Biochemist: A phenylalanine on a loop marks one end of this site on the target, L-fucose mutarotase from the Terrabacteria group.

The target sequence is MIYGALTHPQLLRALAAAGHGSKILLADANYPHTTGVNPRCELVSLNFAPGMLDVIQITEVLKQVCPIEKAEIMVPAPDAEQVEIPIHDEFKALLPDTEFAELSRFDFYDAARSEDVGIIIATGEQRLYGNLLLTVGVRQPGE

The starting 74-residue minibinder is SNAERIAEQLQFAEFFRQMLEILLEMAKEWFRKRNAEETGEEDPEFTPEQEAFLAEFEQMIADIAALEAALASQ

Modelled complex:
Amino acid sequence: MIYGALTHPQLLRALAAAGHGSKILLADANYPHTTGVNPRCELVSLNFAPGMLDVIQITEVLKQVCPIEKAEIMVPAPDAEQVEIPIHDEFKALLPDTEFAELSRFDFYDAARSEDVGIIIATGEQRLYGNLLLTVGVRQPGE
Amino acid sequence: SNAERIAEQLQFAEFFRQMLEILLEMAKEWFRKRNAEETGEEDPEFTPEQEAFLAEFEQMIADIAALEAALASQ
Repeated sequence: MIYGALTHPQLLRALAAAGHGSKILLADANYPHTTGVNPRCELVSLNFAPGMLDVIQITEVLKQVCPIEKAEIMVPAPDAEQVEIPIHDEFKALLPDTEFAELSRFDFYDAARSEDVGIIIATGEQRLYGNLLLTVGVRQPGE
Repeated sequence: SNAERIAEQLQFAEFFRQMLEILLEMAKEWFRKRNAEETGEEDPEFTPEQEAFLAEFEQMIADIAALEAALASQ
């Protein structure tokens, strides 16, 4: 654990606890930051304005800097009438080589509360079902 | 092993810092564009609120860089 005169001790603890399969939650404007995350999760606010930054923008940047191993998305209940979710098509187009898992709302909350999720990013994403839970991959030593 | 664990921690911190560096530049450009639209100036200054946000963003990046250095020295 790293402490000192640094200004972001909770974020640094989350990063220092990171390991294989660490996850980042990109939360849309409707995500419940207090009940839908574990209490050790660090909230990073990148919602400058409605629609800025959105989840697509942040994911595009993250893709530039690291491998993305898995993406988990929230889908409506199976018996929900006629729901089209265009943002999910955009996620899949952005991450064509990434494994996707579709989770119900409550299963998504359970996944997002996992100890592997150390960081939640509050985004300006206004589209419904715009939450994206990403598992960051690792490079093997010596590559 | 402990060396492998530290390497994974360092790699994750590096990814997150690199992402924030790119997003910081995007935020600056967004603020400049918005301010230019509101003021009509070609190169408007950031507002005090925008300066405070950018300064905190920059400090977050610096703190992560310090974490990376500490992890690398293990």

How do they meet?

Structural biologist: That phenylalanine, target F48, touches both binder helices. The first helix lays F12, F15, F16, M19 and L23 across a largely hydrophobic surface, while the second hydrogen-bonds to target T7 and H8 through D63. Every structure, gain, loss and tie here is computed rather than measured. Each step modifies the template, the best design so far.

Biochemist: What does F15L/I22M do in the first helix?

Structural biologist: It gives a predicted loss. Leucine keeps target V65 and C66 but misses P67, V136 and R139, which the ring reaches. Methionine keeps target V61 and adds Q64. The shrunken contact at 15 is the likelier cause.

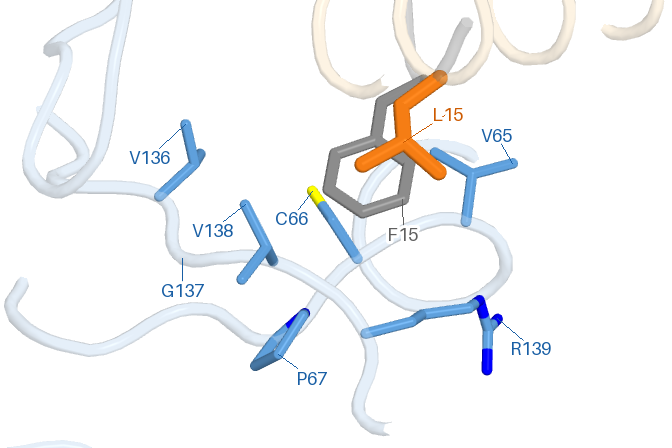
F15L, with the old side chain gray, the new one orange and target residues blue, including V65, P67 and V136. Only one of the repeated predictions is pictured each time, with dashes for its possible hydrogen bonds; some don't hold up in repeat predictions, and the text doesn't count them.

Biochemist: And F15R/I22K?

Structural biologist: That comes out behind in the prediction. Lysine still meets target V61. Arginine hydrogen-bonds to the target backbone at V65 and G137, but gives up P67 and V136 and sits near R139, whose like charge may repel it.

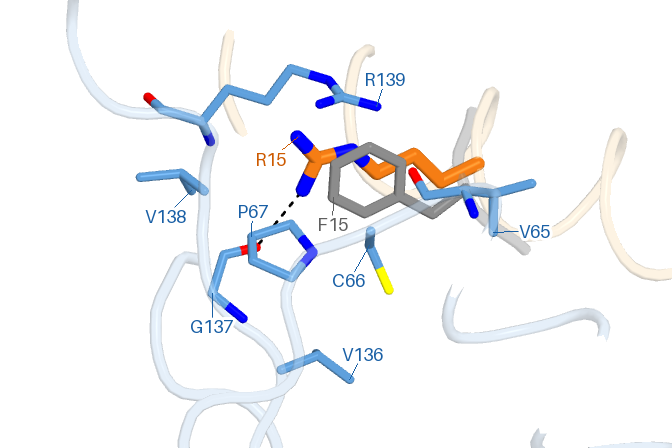
F15R with target V65, G137 and R139.

Biochemist: What about M19Y/W30F?

Structural biologist: A large predicted loss, and the binder cannot be reliably placed. In the template, M19 nestles against target V61, L62 and I121, and W30 against target A49 and M52. Rigid tyrosine may not fit where flexible methionine does, though neither replacement is tested alone.

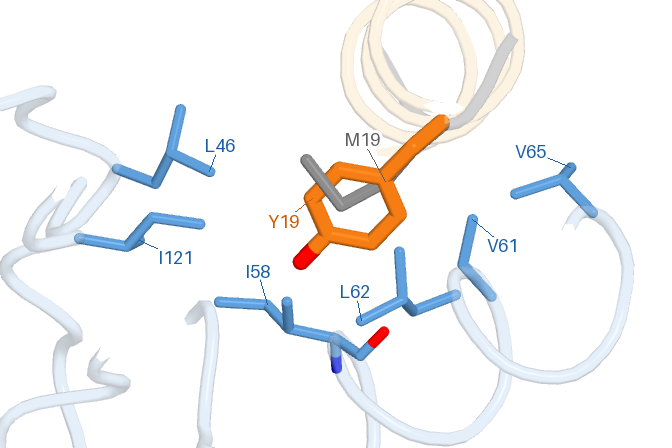
M19Y laid onto the earlier pose, with target V61, L62 and I121.

Biochemist: How does I22Q/W30E fare?

Structural biologist: It comes out ahead in the prediction and becomes the template. Glutamine retains target V61, while glutamate keeps target M52 and leaves A49. Nearby contacts rearrange: binder F31, Q50 and F53 pick up target M52, F48 and L46, respectively, as binder A27 and F57 leave F48. Polar side chains may suit these positions, but the credit belongs to the pair.

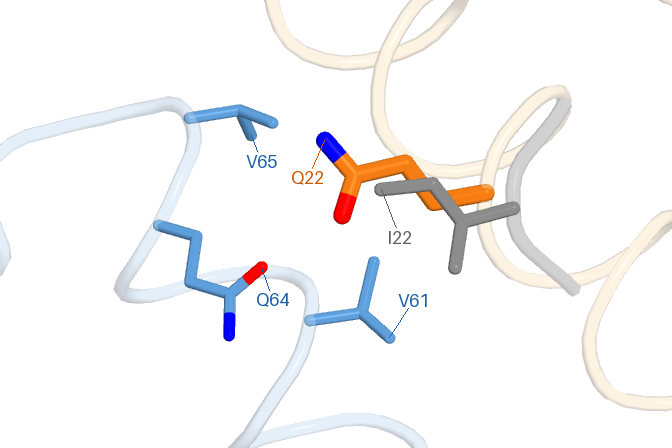
I22Q with target V61, Q64 and V65.

Biochemist: And E49A/Q50E, in the second helix?

Structural biologist: The prediction is about level, so the template stays. Both positions touch target F48 before and after, suggesting that this contact needs no particular charge at either.

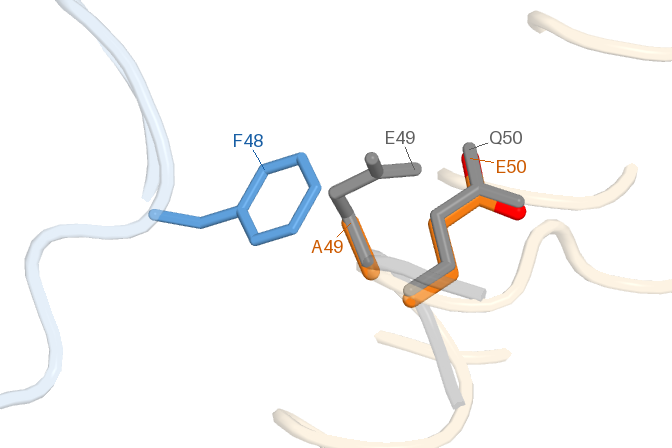
E49A/Q50E with target F48.

Biochemist: What happens with E14R/E56D?

Structural biologist: It is computed to be unfavorable. Binder E14 grazes target R139, whereas arginine finds no lasting partner. The shorter aspartate preserves the hydrogen bond to target H8, and binder M19 loses target I121. These small shifts don't clearly explain the result.

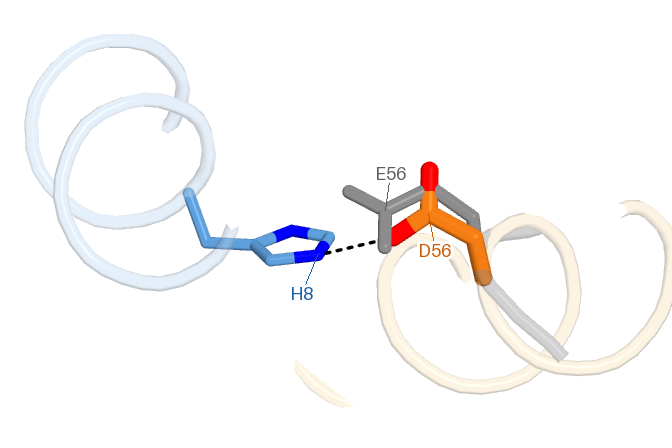
E56D with target H8.

Biochemist: And E8Q/F15R?

Structural biologist: It falls far behind in the prediction. Position 8 loses its hydrogen bond to the backbone of target H20, and arginine retains only target V65. Binder Q11 also loses its bond to the backbone of target R139, so this whole end appears to loosen.

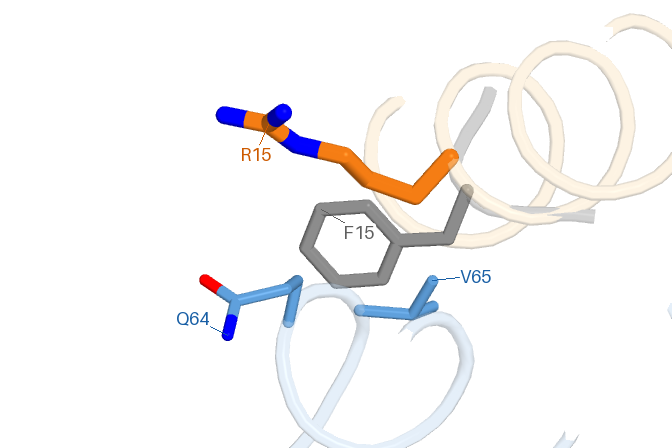
F15R with target Q64 and V65, the old binder laid onto the new pose.

Biochemist: What does Q11R/A62G do?

Structural biologist: It is essentially neutral in the prediction and isn't kept. Arginine moves the backbone hydrogen bond from target R139 to V138, plausibly an even trade. Binder position 62 has no stable target contact either way.

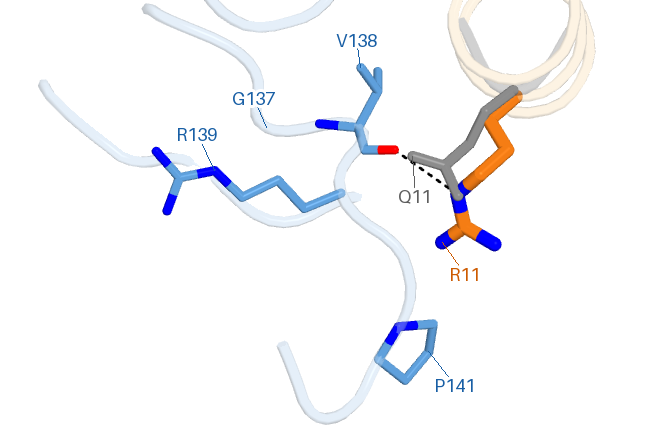
Q11R with target V138 and R139.

Biochemist: How about F16L/L23E?

Structural biologist: The predicted loss is large, and the binder sits differently. In the template, F16 contacts target L11, L15, I24, I119 and I121, and L23 contacts target L53, I58 and V61. Now leucine merely brushes target N30, while glutamate forms a salt bridge with target R105 and a hydrogen bond with Y109. Burying a charge is costly, which, along with the missing ring, may displace the binder.

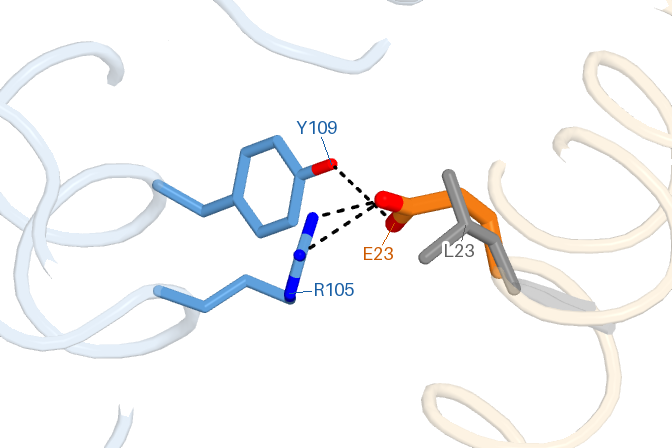
L23E with target R105 and Y109, the old binder laid onto the new pose.

Biochemist: And Q18Y/Q50F?

Structural biologist: This step is a predicted loss. Tyrosine keeps target V65, and phenylalanine adds target M52 to F48. However, binder F12 loses target S22, and binder F15 loses target P67 and V136. The added bulk may shift those existing rings.

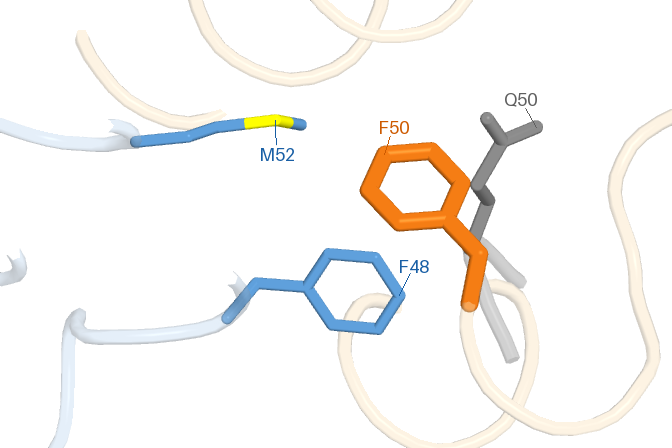
Q50F with target F48 and M52.

Biochemist: What comes of Q22K/D63E?

Structural biologist: Roughly a computed tie, leaving the template unchanged. Lysine extends from target V61 to Q64 and V65. Glutamate keeps the backbone hydrogen bonds to target T7 and H8 but loses the bond to the histidine side chain. Either acid seems workable at 63.

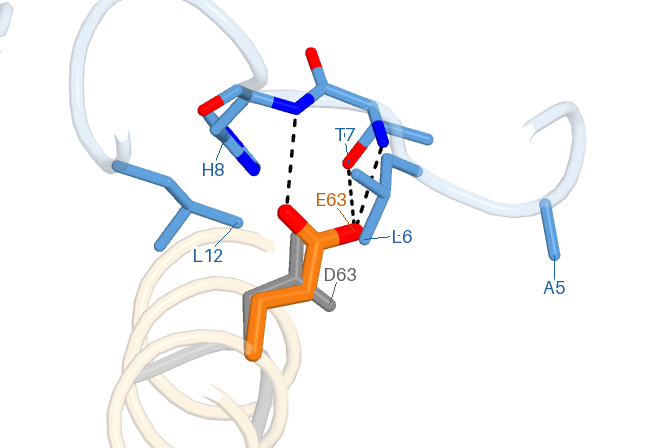
D63E with target L6, T7, H8 and L12.

Biochemist: And F31Y/M60Y?

Structural biologist: Little changes in the predicted outcome, and neither is kept. Binder Y31 adds a hydrogen bond to the backbone of target F48. Binder Y60 keeps target V44 but trades H8 and L11 for a hydrogen bond to E42. New and lost contacts may cancel.

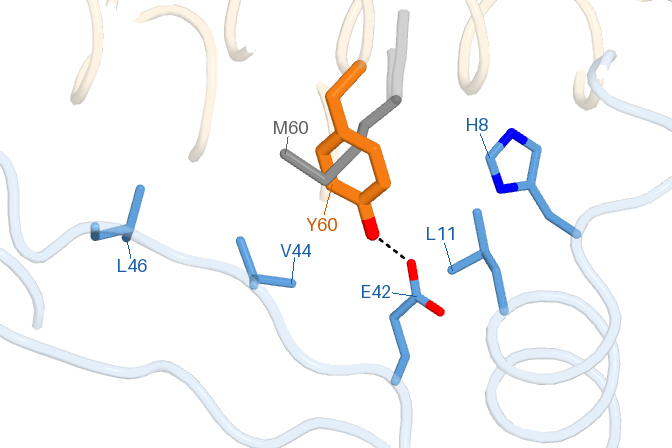
M60Y with target H8, L11, E42 and V44.

Biochemist: What about F12L/F16A?

Structural biologist: It is computed to be highly unfavorable, with no dependable placement. The template's F12 lies against target L15, A18, S22, I24 and V136, adjoining the patch under binder F16. Shrinking both rings probably removes too much buried hydrophobic surface.

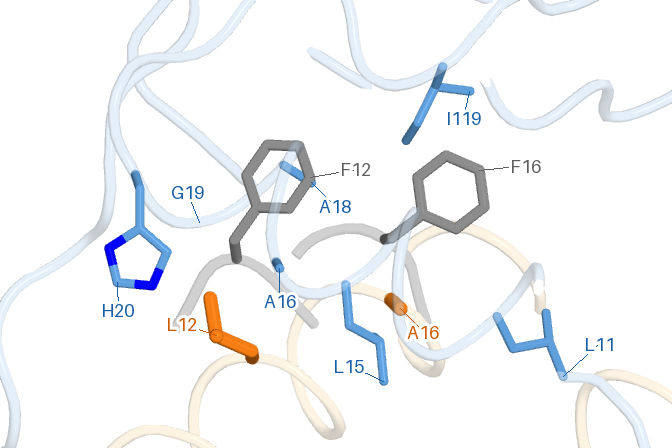
F12L/F16A with target L11, L15, A18 and I119.

Biochemist: And M26I/Q50E?

Structural biologist: A predicted gain, making this the new template. Methionine rests on target Q57, whereas isoleucine lightly touches target L53, Q57 and V61. Position 50 keeps target F48. Since Q50E is also part of a neutral pair, M26I may matter more, but it isn't isolated and the contacts offer little explanation.

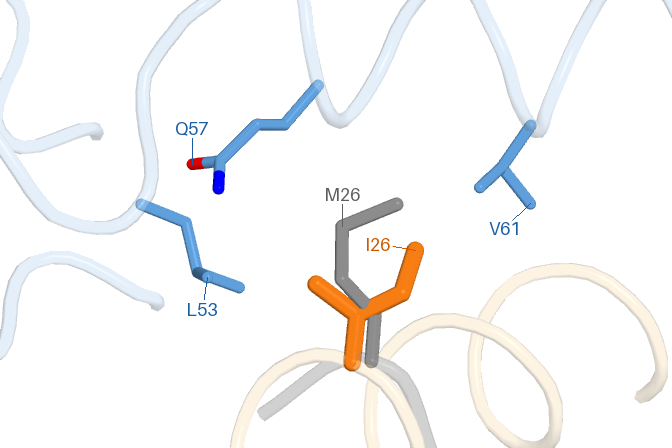
M26I with target L53, Q57 and V61.

Biochemist: How does M19R/R34V fare?

Structural biologist: Far behind in the prediction, with no trustworthy arrangement of the complex. The template's R34 only skims target F48, A49 and M52, so suspicion falls on putting a charge at 19, against target V61, L62 and I121. Together with the tyrosine result, this suggests a snug, nonpolar site.

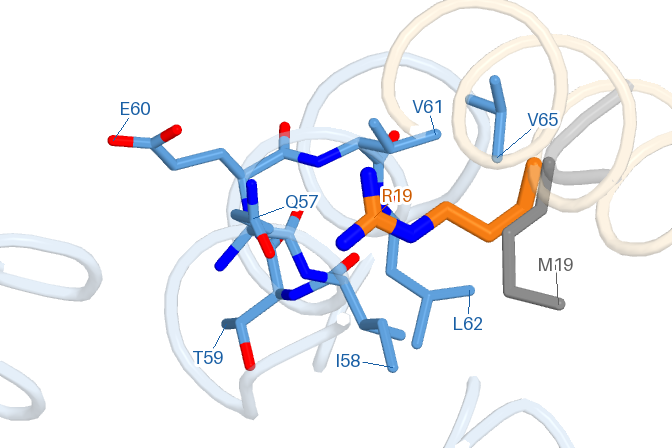
M19R laid onto the earlier pose, with target I58, V61 and L62.

Biochemist: What does Q11W/I26W do?

Structural biologist: It brings a large predicted loss. Binder W11 touches target V136 and R139 but lacks glutamine's backbone hydrogen bond, and W26 lies more fully against the target, at M52, L53 and Q57. Binder F15 shifts from target P67 and R139 toward I24 and L62, so the bulky rings may disturb the helix's seating.

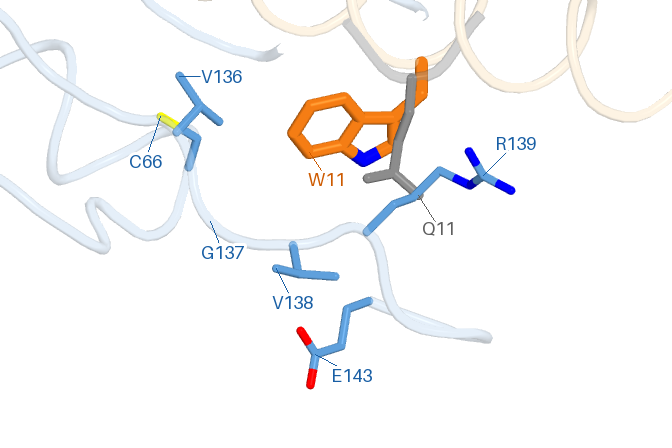
Q11W with target V136, V138 and R139.

Biochemist: And F12L/E50D?

Structural biologist: That comes out far behind in the prediction. Of the ring's target partners, leucine retains only A18, and the shorter acid no longer holds target F48. Both ends of the interface lose contact, so either replacement could contribute.

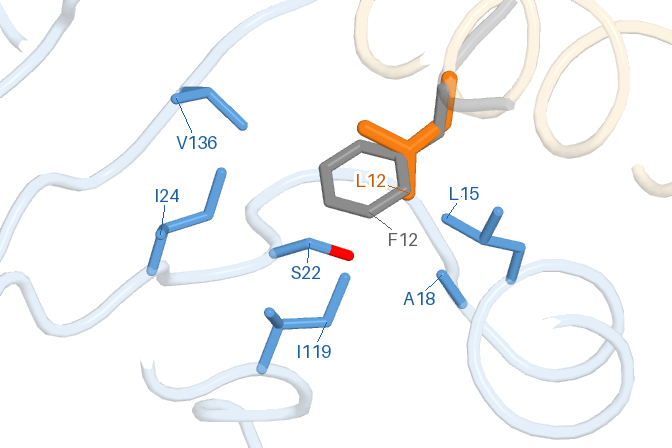
F12L with target L15, A18, I24 and V136.

Biochemist: How about Q9L/E49V?

Structural biologist: It is computed to be strongly unfavorable. Leucine still touches target A16, but its side chain cannot hydrogen-bond to that backbone. Valine keeps target F48. Binder F16 also loses target I24 and I121. The missing bond may matter, as may valine's low helix propensity.

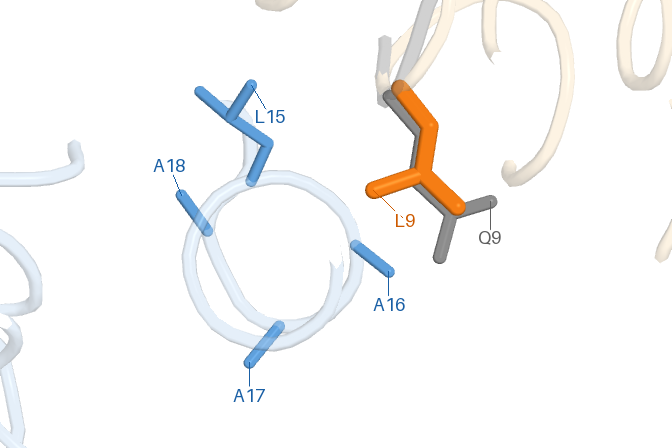
Q9L with target L15, A16 and A17.

Biochemist: And E8V/E50M?

Structural biologist: About even in the prediction, so the template stands. Valine exchanges the backbone hydrogen bond at target H20 for contact with G19 and V138, and methionine keeps target F48. That bond therefore looks replaceable.

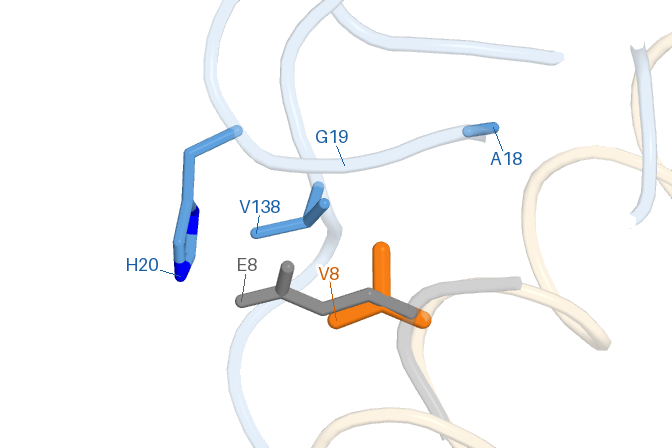
E8V with target G19, H20 and V138.

Biochemist: Which design is best overall?

Structural biologist: The one carrying I22Q/M26I/W30E/Q50E, which comes out far ahead of the start in the prediction and has a confidently modelled interface.

Its sequence is SNAERIAEQLQFAEFFRQMLEQLLEIAKEEFRKRNAEETGEEDPEFTPEEEAFLAEFEQMIADIAALEAALASQ

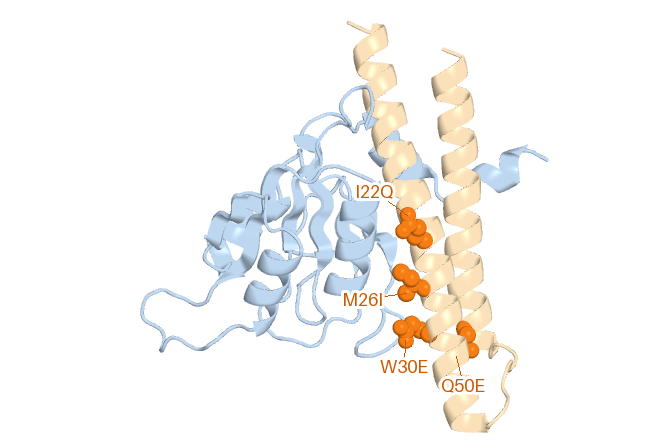
The final complex, with the target pale blue, the binder pale orange and side chains that differ from the start as orange spheres.

Biochemist: So what does this target want from a binder?

Structural biologist: The predictions favor a hydrophobic face on the first helix: phenylalanines at 12 and 16 over target L15 and I24, another at 15 against target V65, P67 and V136, and methionine at 19 and leucine at 23 around target V61. Beside that face, they favor side chains that hydrogen-bond to the target backbone, with glutamine at 9, glutamine or arginine at 11, and an acid at 63.

Toward target F48, they favor binder Q22 with E30, and I26 with E50, although positions 22 and 50 allow some variety, as does 8 at the other end. Because replacements come in pairs, these individual preferences remain inferences. The predictions argue against shrinking the central rings, putting charge into the hydrophobic face, and adding bulky aromatics that shift it, even when they bring new contacts.